A phenylalanine on a loop of the target, a bacterial peptidyl-prolyl cis-trans isomerase, marked the site for an 85-residue helical minibinder. The rest of the site was largely polar and rich in acidic side chains.

Target sequence: MARREKKSRSKGSAGNNRKSGEDFLQNNKQKTGVLETNSGLQYLIVEEKQGPKPGLFDTVKIHQRALLLDGKILEDTYRQNQPDEVKIEELIEGLQEGLPMMSLGSRYKFWVPAELAWGRKGTGNKIPPNAVLSFDIRLVEIC

Starting binder sequence: MSERARELFALIAALIARLNELIEELKADPGDDDVADELDEVSEALTKALYDGRDEIGADDPRFRAIAAEAVEVMEVVRKVLKQR

Predicted complex (target, then binder):
């Protein structure tokens, strides 16, 4: 008998405090140090180095931690201590803009609006529709 | 600089300029489907021209790297304005 009361309590205590992607980005650009480009890409310089920057057609090695806003991990090379080798031209549009901004050795955080990633469709079972993506990227090598 | 490279730089610059004009037109009239369609067409042409420039100018050419970065940014702005309509 008493077990039927769990239904009402779990609904209230689930506490869905998730903000829409647009609300998140609006609040995020108000945070100290967060910058926004004309395209709506947001970034924070965690560590800036002096050195060459890659171009759109370069292959680079990066450490990355890619997350959904709810904290779901999409990619994390830091735990494996093995950087990914990627062609910038093959990345989502937001990173095609973002990675060329980074000098070799630098570490940036990016928040990529859905329209600069997988948009309304998402992709597969990993990226839901309208997902804003969070990236923590260190540019390890310009190949 | 070869004549072909000069032609590609000029083409890329012209396509960027055209996108900037169309961006302003769409901002002034967000419901203009013809302008939105032209934004898509010019973006596709710019993407092709960037690949041609990679092959014929060279990905490491400093001028090409600079204009390619500009092209990427303007195409991202196109996506933003198309979303906002």
């Amino acid at each position: 008998m008493a077990r039927r009361e769990k239904k009402s309590r779990s609904k209230g205590s689930a506490g869905n405090n998730r903000k829409s992607g647009e609300d998140f980005l609006q609040n995020n650009k108000q945070k100290t140090g967060v910058l926004e480009t004309n395209s709506g890409l947001q970034y924070l310089i965690v560590e800036e180095k002096q050195g060459p920057k890659p171009g759109l057609f370069d292959t680079v090695k990066i450490h990355q931690r890619a997350l959904l806003l709810d904290g779901k991990i999409l990619e994390d090379t830091y735990r494996q201590n093995q950087p990914d080798e990627v062609k910038i031209e093959e990345l989502i549009e937001g990173l095609q803009e973002g990675l060329p901004m980074m000098s070799l050795g630098s570490r940036y955080k990016f928040w990529v609006p859905a329209e600069l990633a997988w948009g309304r469709k998402g992709t597969g079972n990993k990226i839901p529709p309208n997902a804003v993506l969070s990236f923590d990227i260190r540019l390890v090598e310009i190949c | 600089m070869s004549e072909r490279a000069r032609e590609l730089f000029a083409l890329i610059a012209a396509l960027i300029a055209r996108l900037n004009e169309l961006i302003e037109e769409l901002k002034a009239d967000p419901g203009d489907d013809d302008v939105a369609d032209e934004l898509d067409e010019v973006s596709e042409a710019l993407t092709k021209a960037l690949y041609d420039g990679r092959d014929e100018i060279g990905a490491d050419d400093p001028r090409f790297r600079a204009i390619a970065a500009e092209a990427v940014e303007v195409m991202e702005v196109v996506r933003k304005v198309l979303k906002q309509r």

That phenylalanine, F57, sat among binder residues Y51, R54, A59 and F64, while the binder's helix 3 ran across the remaining surface. Each variant was compared with the parent sequence, meaning the best design up to that point. All structures and changes in binding were computed, and none was checked by experiment.

The binder with K83Y was predicted to outbind the starting sequence by a wide margin. Near the end of helix 3, the lysine had formed salt bridges with target E22 and E115. The tyrosine instead lay against target R18, A114, E115, G119 and R120 and hydrogen-bonded to N130, while its backbone bonded to R18 and R120. This broad fit apparently outweighed both the salt bridges and the contacts lost by binder R79 and K80. K83Y entered the parent sequence.

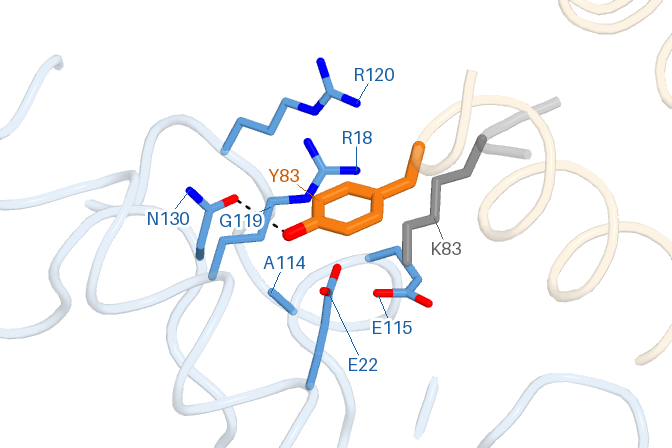
K83Y among target R18, E22, E115, R120 and N130, with the old side chain gray, the new one orange and target residues blue. Each close-up shows one of several predicted models, with close polar atoms joined by dashes; only those that persist from model to model count as bonds in the text.

The K80N variant's predicted engagement with the target faded sharply. The lysine, in helix 3, had only grazed target N38, S39 and E115, yet with asparagine the binder could not be placed reliably. Such light contacts did not explain so large a loss.

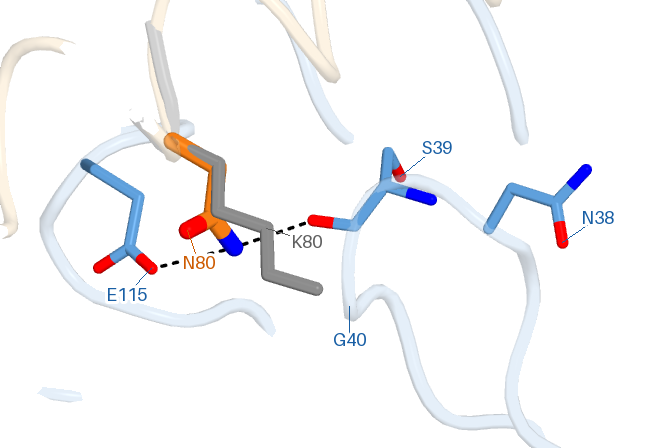
K80N beside target N38, S39, G40 and E115.

When R65A was introduced, modelled binding became much weaker. This helix 3 arginine had made a salt bridge with target D58 and a hydrogen bond to the backbone of K53. Alanine can supply neither, which may be why no dependable complex emerged.

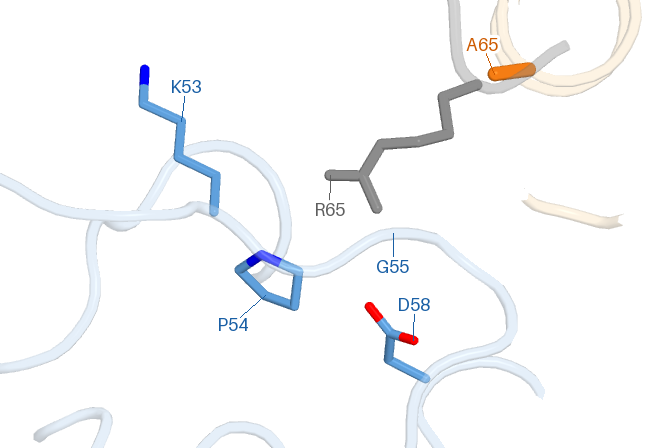
R65A with target K53, P54, G55 and D58.

The computed outcome for K80L, against the parent sequence, was a large loss. The binding mode became uncertain, perhaps because a purely hydrophobic side chain was a poor neighbour for target N38, S39 and E115, although polar asparagine had also fared badly.

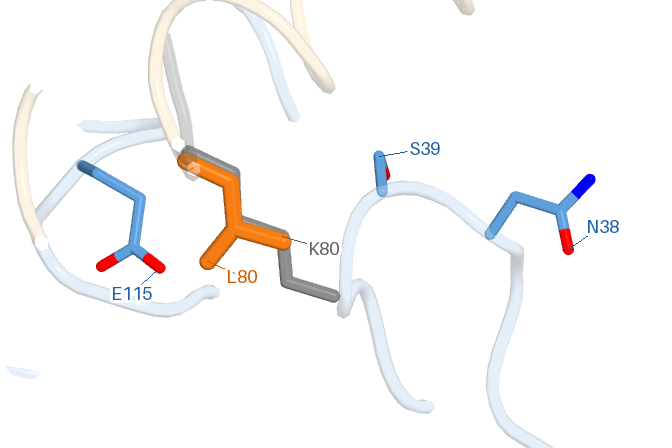
K80L near target N38, S39 and E115.

As a result of E73D, predicted affinity fell. The helix 3 glutamate had hydrogen-bonded to target N38. Aspartate, one methylene shorter, lost that bond and put its charge close to target E97, probably trading an attraction for a repulsion.

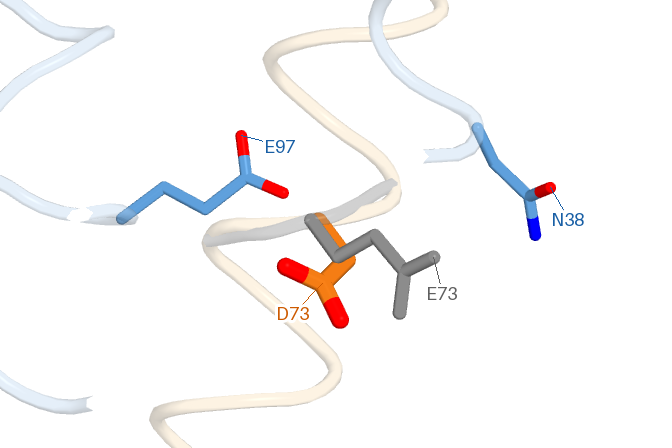
E73D with target N38 and E97.

The binder with R65Y fell far short of the parent sequence in predicted binding. It had no well-defined position on the target. Since both a small and a bulky neutral residue fared poorly, the arginine's charge pairing with target D58 seemed to matter more than its volume.

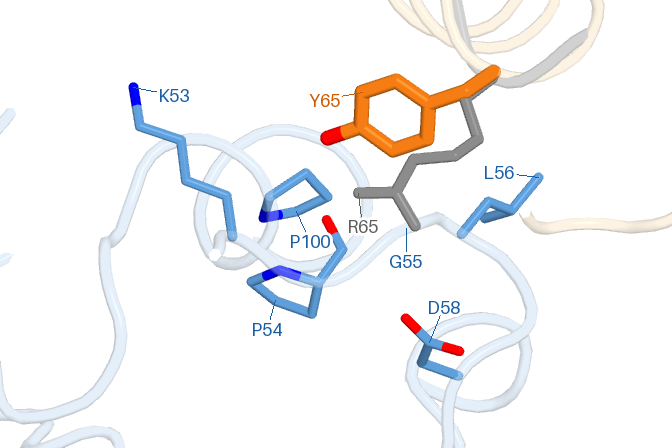
R65Y laid onto the parent's pose, near target K53, P54, L56 and D58.

The V77R variant's engagement was expected to remain steady. The helix 3 valine had rested against target N38 and S39, whereas arginine found no lasting partner. Elsewhere, binder L50 gained packing against target F57 and binder R65 bonded to the backbone of target P54, but binder E73 lost its bond to N38. These shifts may have cancelled out, and valine was kept.

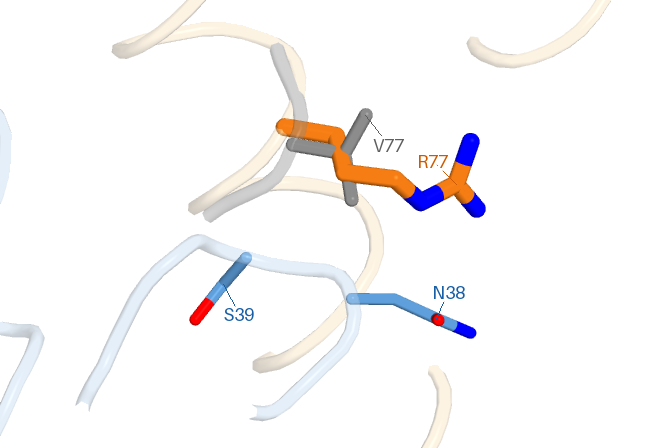
V77R beside target N38 and S39.

With L50H introduced, computed binding weakened greatly. The helix 2 leucine had only brushed target L56 and F57, and the variant gave no trustworthy complex. A polar ring may have disturbed the binder's own packing, but the interface contacts offered little explanation.

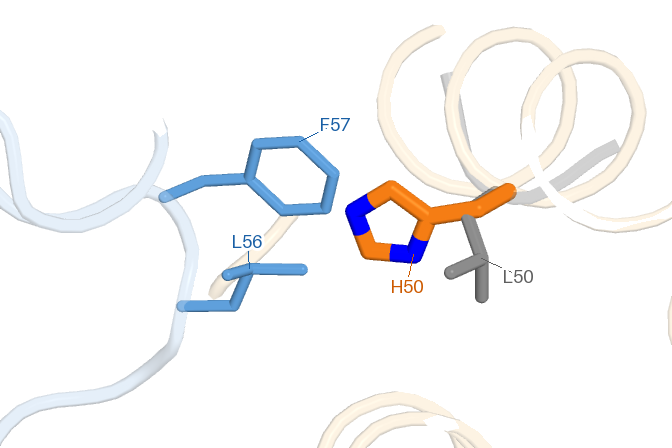
L50H superimposed on the parent's pose, with target L56 and F57.

The predicted outcome for V72N was a heavy loss. From the middle of helix 3, valine had packed against target L56, Q96 and E97. Asparagine is similar in size but needs hydrogen-bond partners when buried. It probably suited this close packing poorly, and the binder's placement became unreliable.

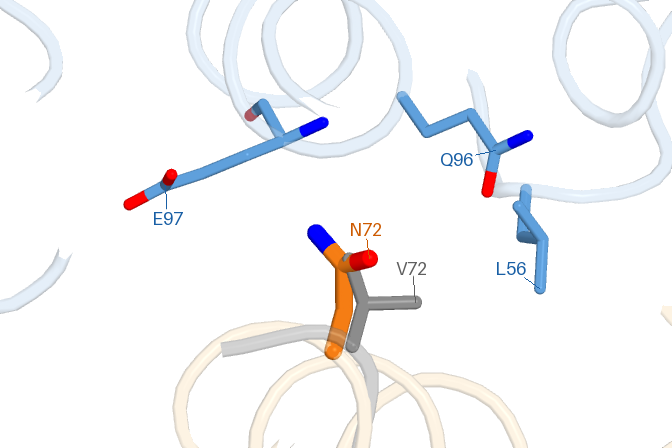
V72N laid onto the parent's pose, with target L56, Q96 and E97.

As a result of E76K, modelled affinity was neither gained nor lost. The helix 3 glutamate had leaned on target E93 and L116, with its charge near E97. Lysine kept that packing and hydrogen-bonded to target Q96, and binder K80 settled against target S39. Reversing the charge was apparently not enough to help, and the mutation was not carried forward.

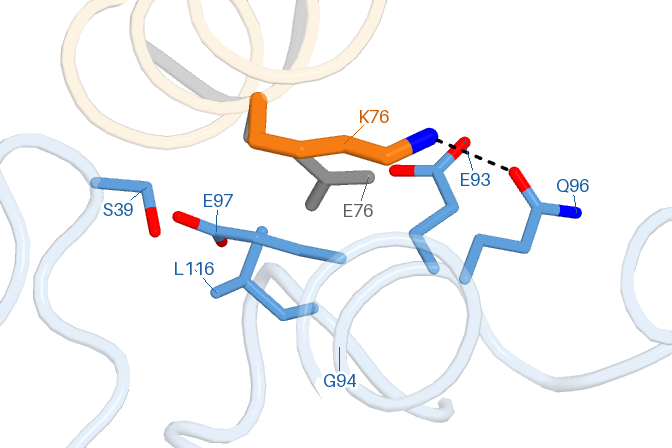
E76K among target E93, Q96, E97 and L116.

The binder with Y51Q was predicted to underperform the parent sequence severely. The helix 2 tyrosine had packed against target F57 and E89 and hydrogen-bonded to E89. Glutamine can donate a hydrogen bond but offers no aromatic face to F57, a plausible reason why no clear binding mode remained.

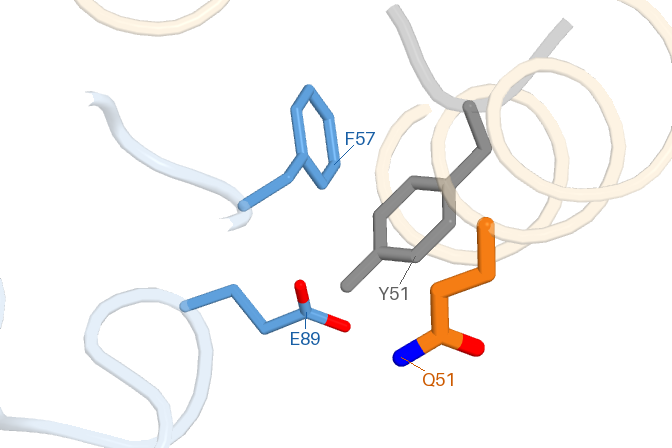
Y51Q with target F57 and E89.

The L50Y variant's computed engagement dropped steeply. Its position on the target was unresolved, and leucine's faint contact with target L56 and F57 again explained little. Together with L50H, it suggested that a rigid, polar ring fitted poorly in the leucine's space.

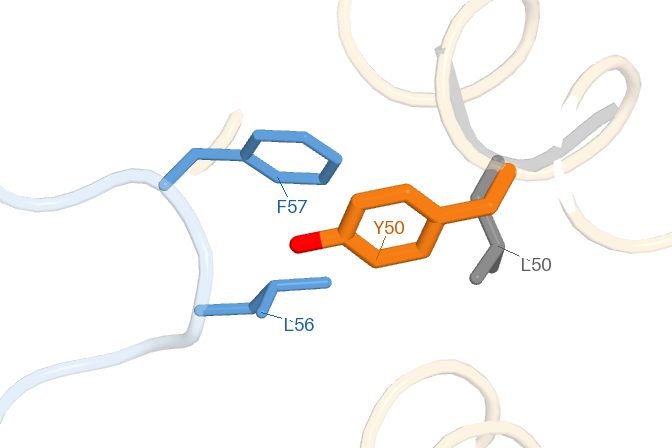
L50Y overlaid on the parent's pose, beside target L56 and F57.

When K80H was introduced, predicted binding stayed about the same. Histidine replaced the lysine's glancing contacts with packing against target S39 and a hydrogen bond to E115, while binder Y83 lost contact with target G119. Lysine and histidine may both reach toward E115 with a hydrogen-bond donor, where asparagine is shorter and leucine has none. The parent sequence kept lysine.

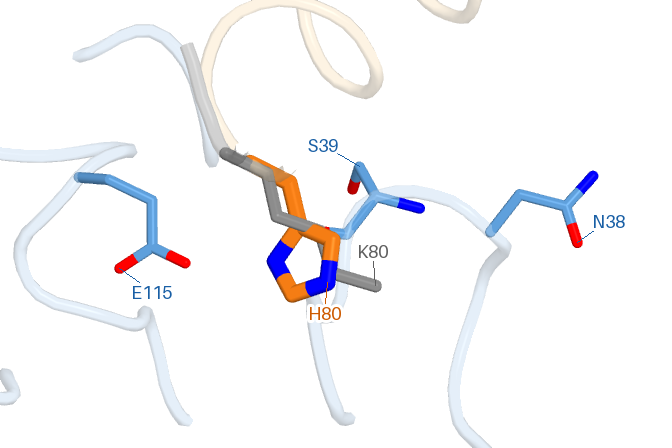
K80H with target N38, S39 and E115.

For R85W, the modelled outcome was a large loss. The arginine, at the binder's C-terminus, had made only marginal contact with target R120, and the tryptophan variant could not be positioned with confidence. The contacts left this result unexplained.

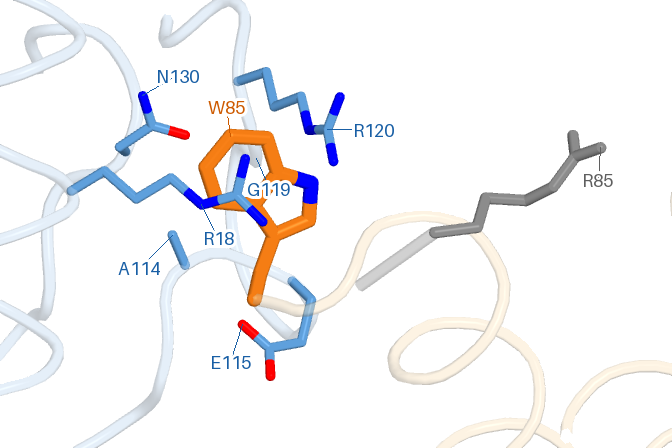
R85W laid onto the parent's pose, near target R18, E115, R120 and N130.

As a result of R79N, much of the predicted affinity was lost. The helix 3 arginine had lain against target E93 and formed a salt bridge with it. Short, neutral asparagine presumably could not replace that pairing, and the variant had no reliable bound arrangement.

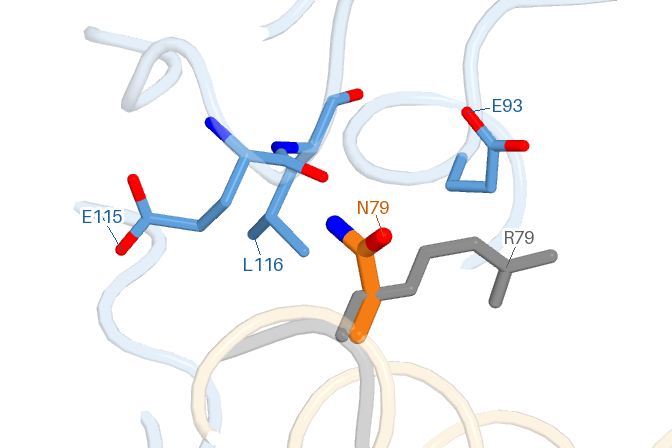
R79N with target E93, E115 and L116.

The binder with R54K was predicted to outbind the parent sequence. In helix 2, lysine kept the arginine's packing against target F57 but gave up its salt bridge to E89. Meanwhile, binder R79 gained a hydrogen bond to the backbone of target A117. The salt bridge thus looked dispensable, and a small shift in the binder's seating may have produced the gain. R54K joined K83Y in the parent sequence.

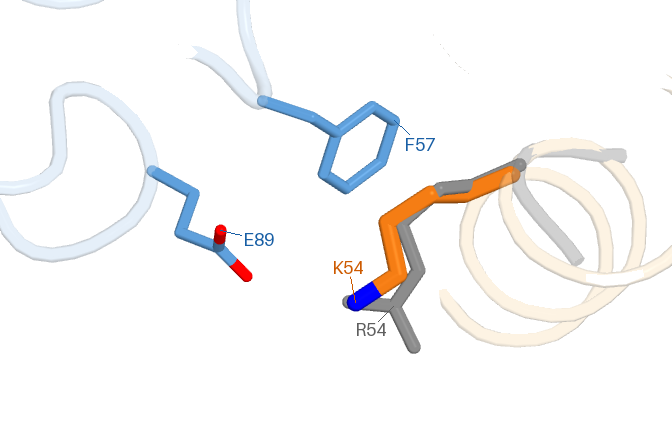
R54K beside target F57 and E89.

The R85H variant's modelled engagement fell far below that of this new parent. Arginine had just skimmed target R120, histidine made no consistent contact, and binder R79 lost its bond to target A117. Both substitutions at position 85 removed a positive charge, which might matter near an acidic site, but direct contacts hardly accounted for the size of the loss.

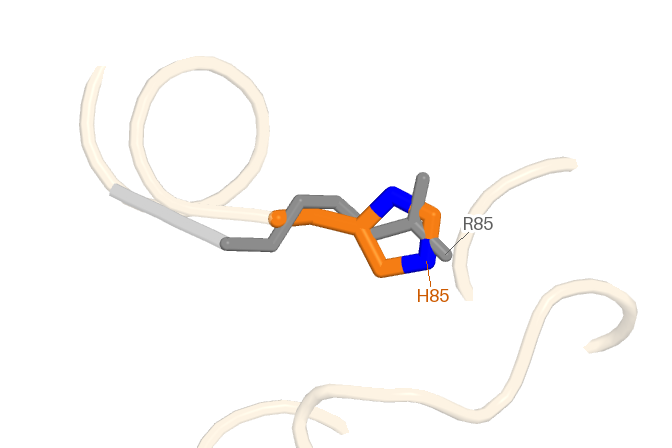
R85H, with no target residue close enough to be drawn.

When E76G was introduced, predicted binding improved greatly. Glutamate had pressed against target E93, E97 and L116, with its charge close to that of E97. Glycine made only slight contact with target S39 and L116. Binder R79 also lost its bond to target A117, and binder Y83 its packing against target G119, so added contacts did not explain the gain. Because lysine here had made no difference, relief of crowding seemed a likelier cause than removal of the negative charge alone. E76G was kept.

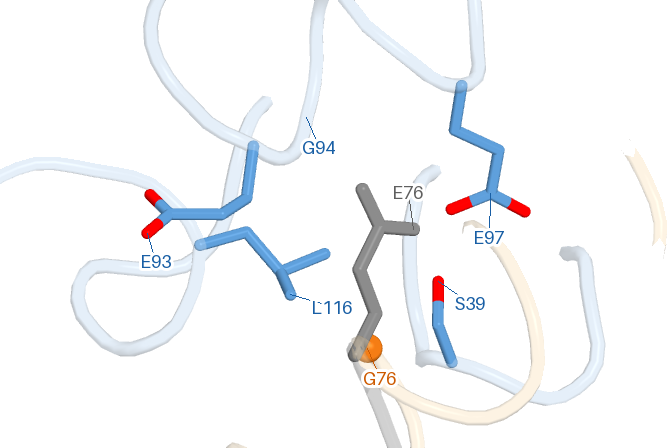
E76G among target S39, E93, E97 and L116.

The best design overall was R54K+E76G+K83Y, which was predicted to bind far better than the starting binder.

Final binder sequence: MSERARELFALIAALIARLNELIEELKADPGDDDVADELDEVSEALTKALYDGKDEIGADDPRFRAIAAEAVEVMGVVRKVLYQR

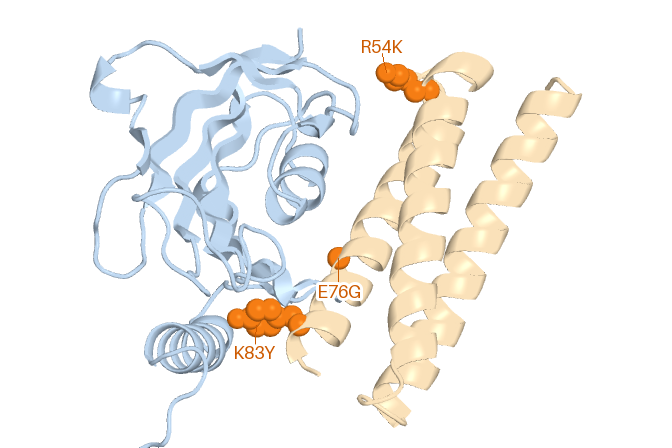
The whole final complex, with the target pale blue, the binder pale orange and the mutated positions as orange spheres.

The predictions favored a binder with aromatic packing at both ends of the site. At one end, binder Y51, K54 and F64 gathered around target F57, with Y51 also bonding to target E89. At the other, a tyrosine at binder position 83 lay among target R18, A114, E115 and R120 and bonded to N130. Along helix 3, the preferred residues were arginines at 65 and 79 to pair with target D58 and E93, a compact hydrophobic valine at 72 against target L56, and a glutamate at 73 long enough to reach target N38. Position 76 did best with no side chain, while 77 tolerated arginine and 80 accepted lysine or histidine.

The predictions argued against neutral replacements for binder R65 or R79, amides in place of Y51 or V72, a shorter acid at 73 and long charged side chains at 76. They also disfavored polar rings at 50, asparagine or leucine at 80, and tryptophan or histidine at 85, even though the original residues there scarcely met the target.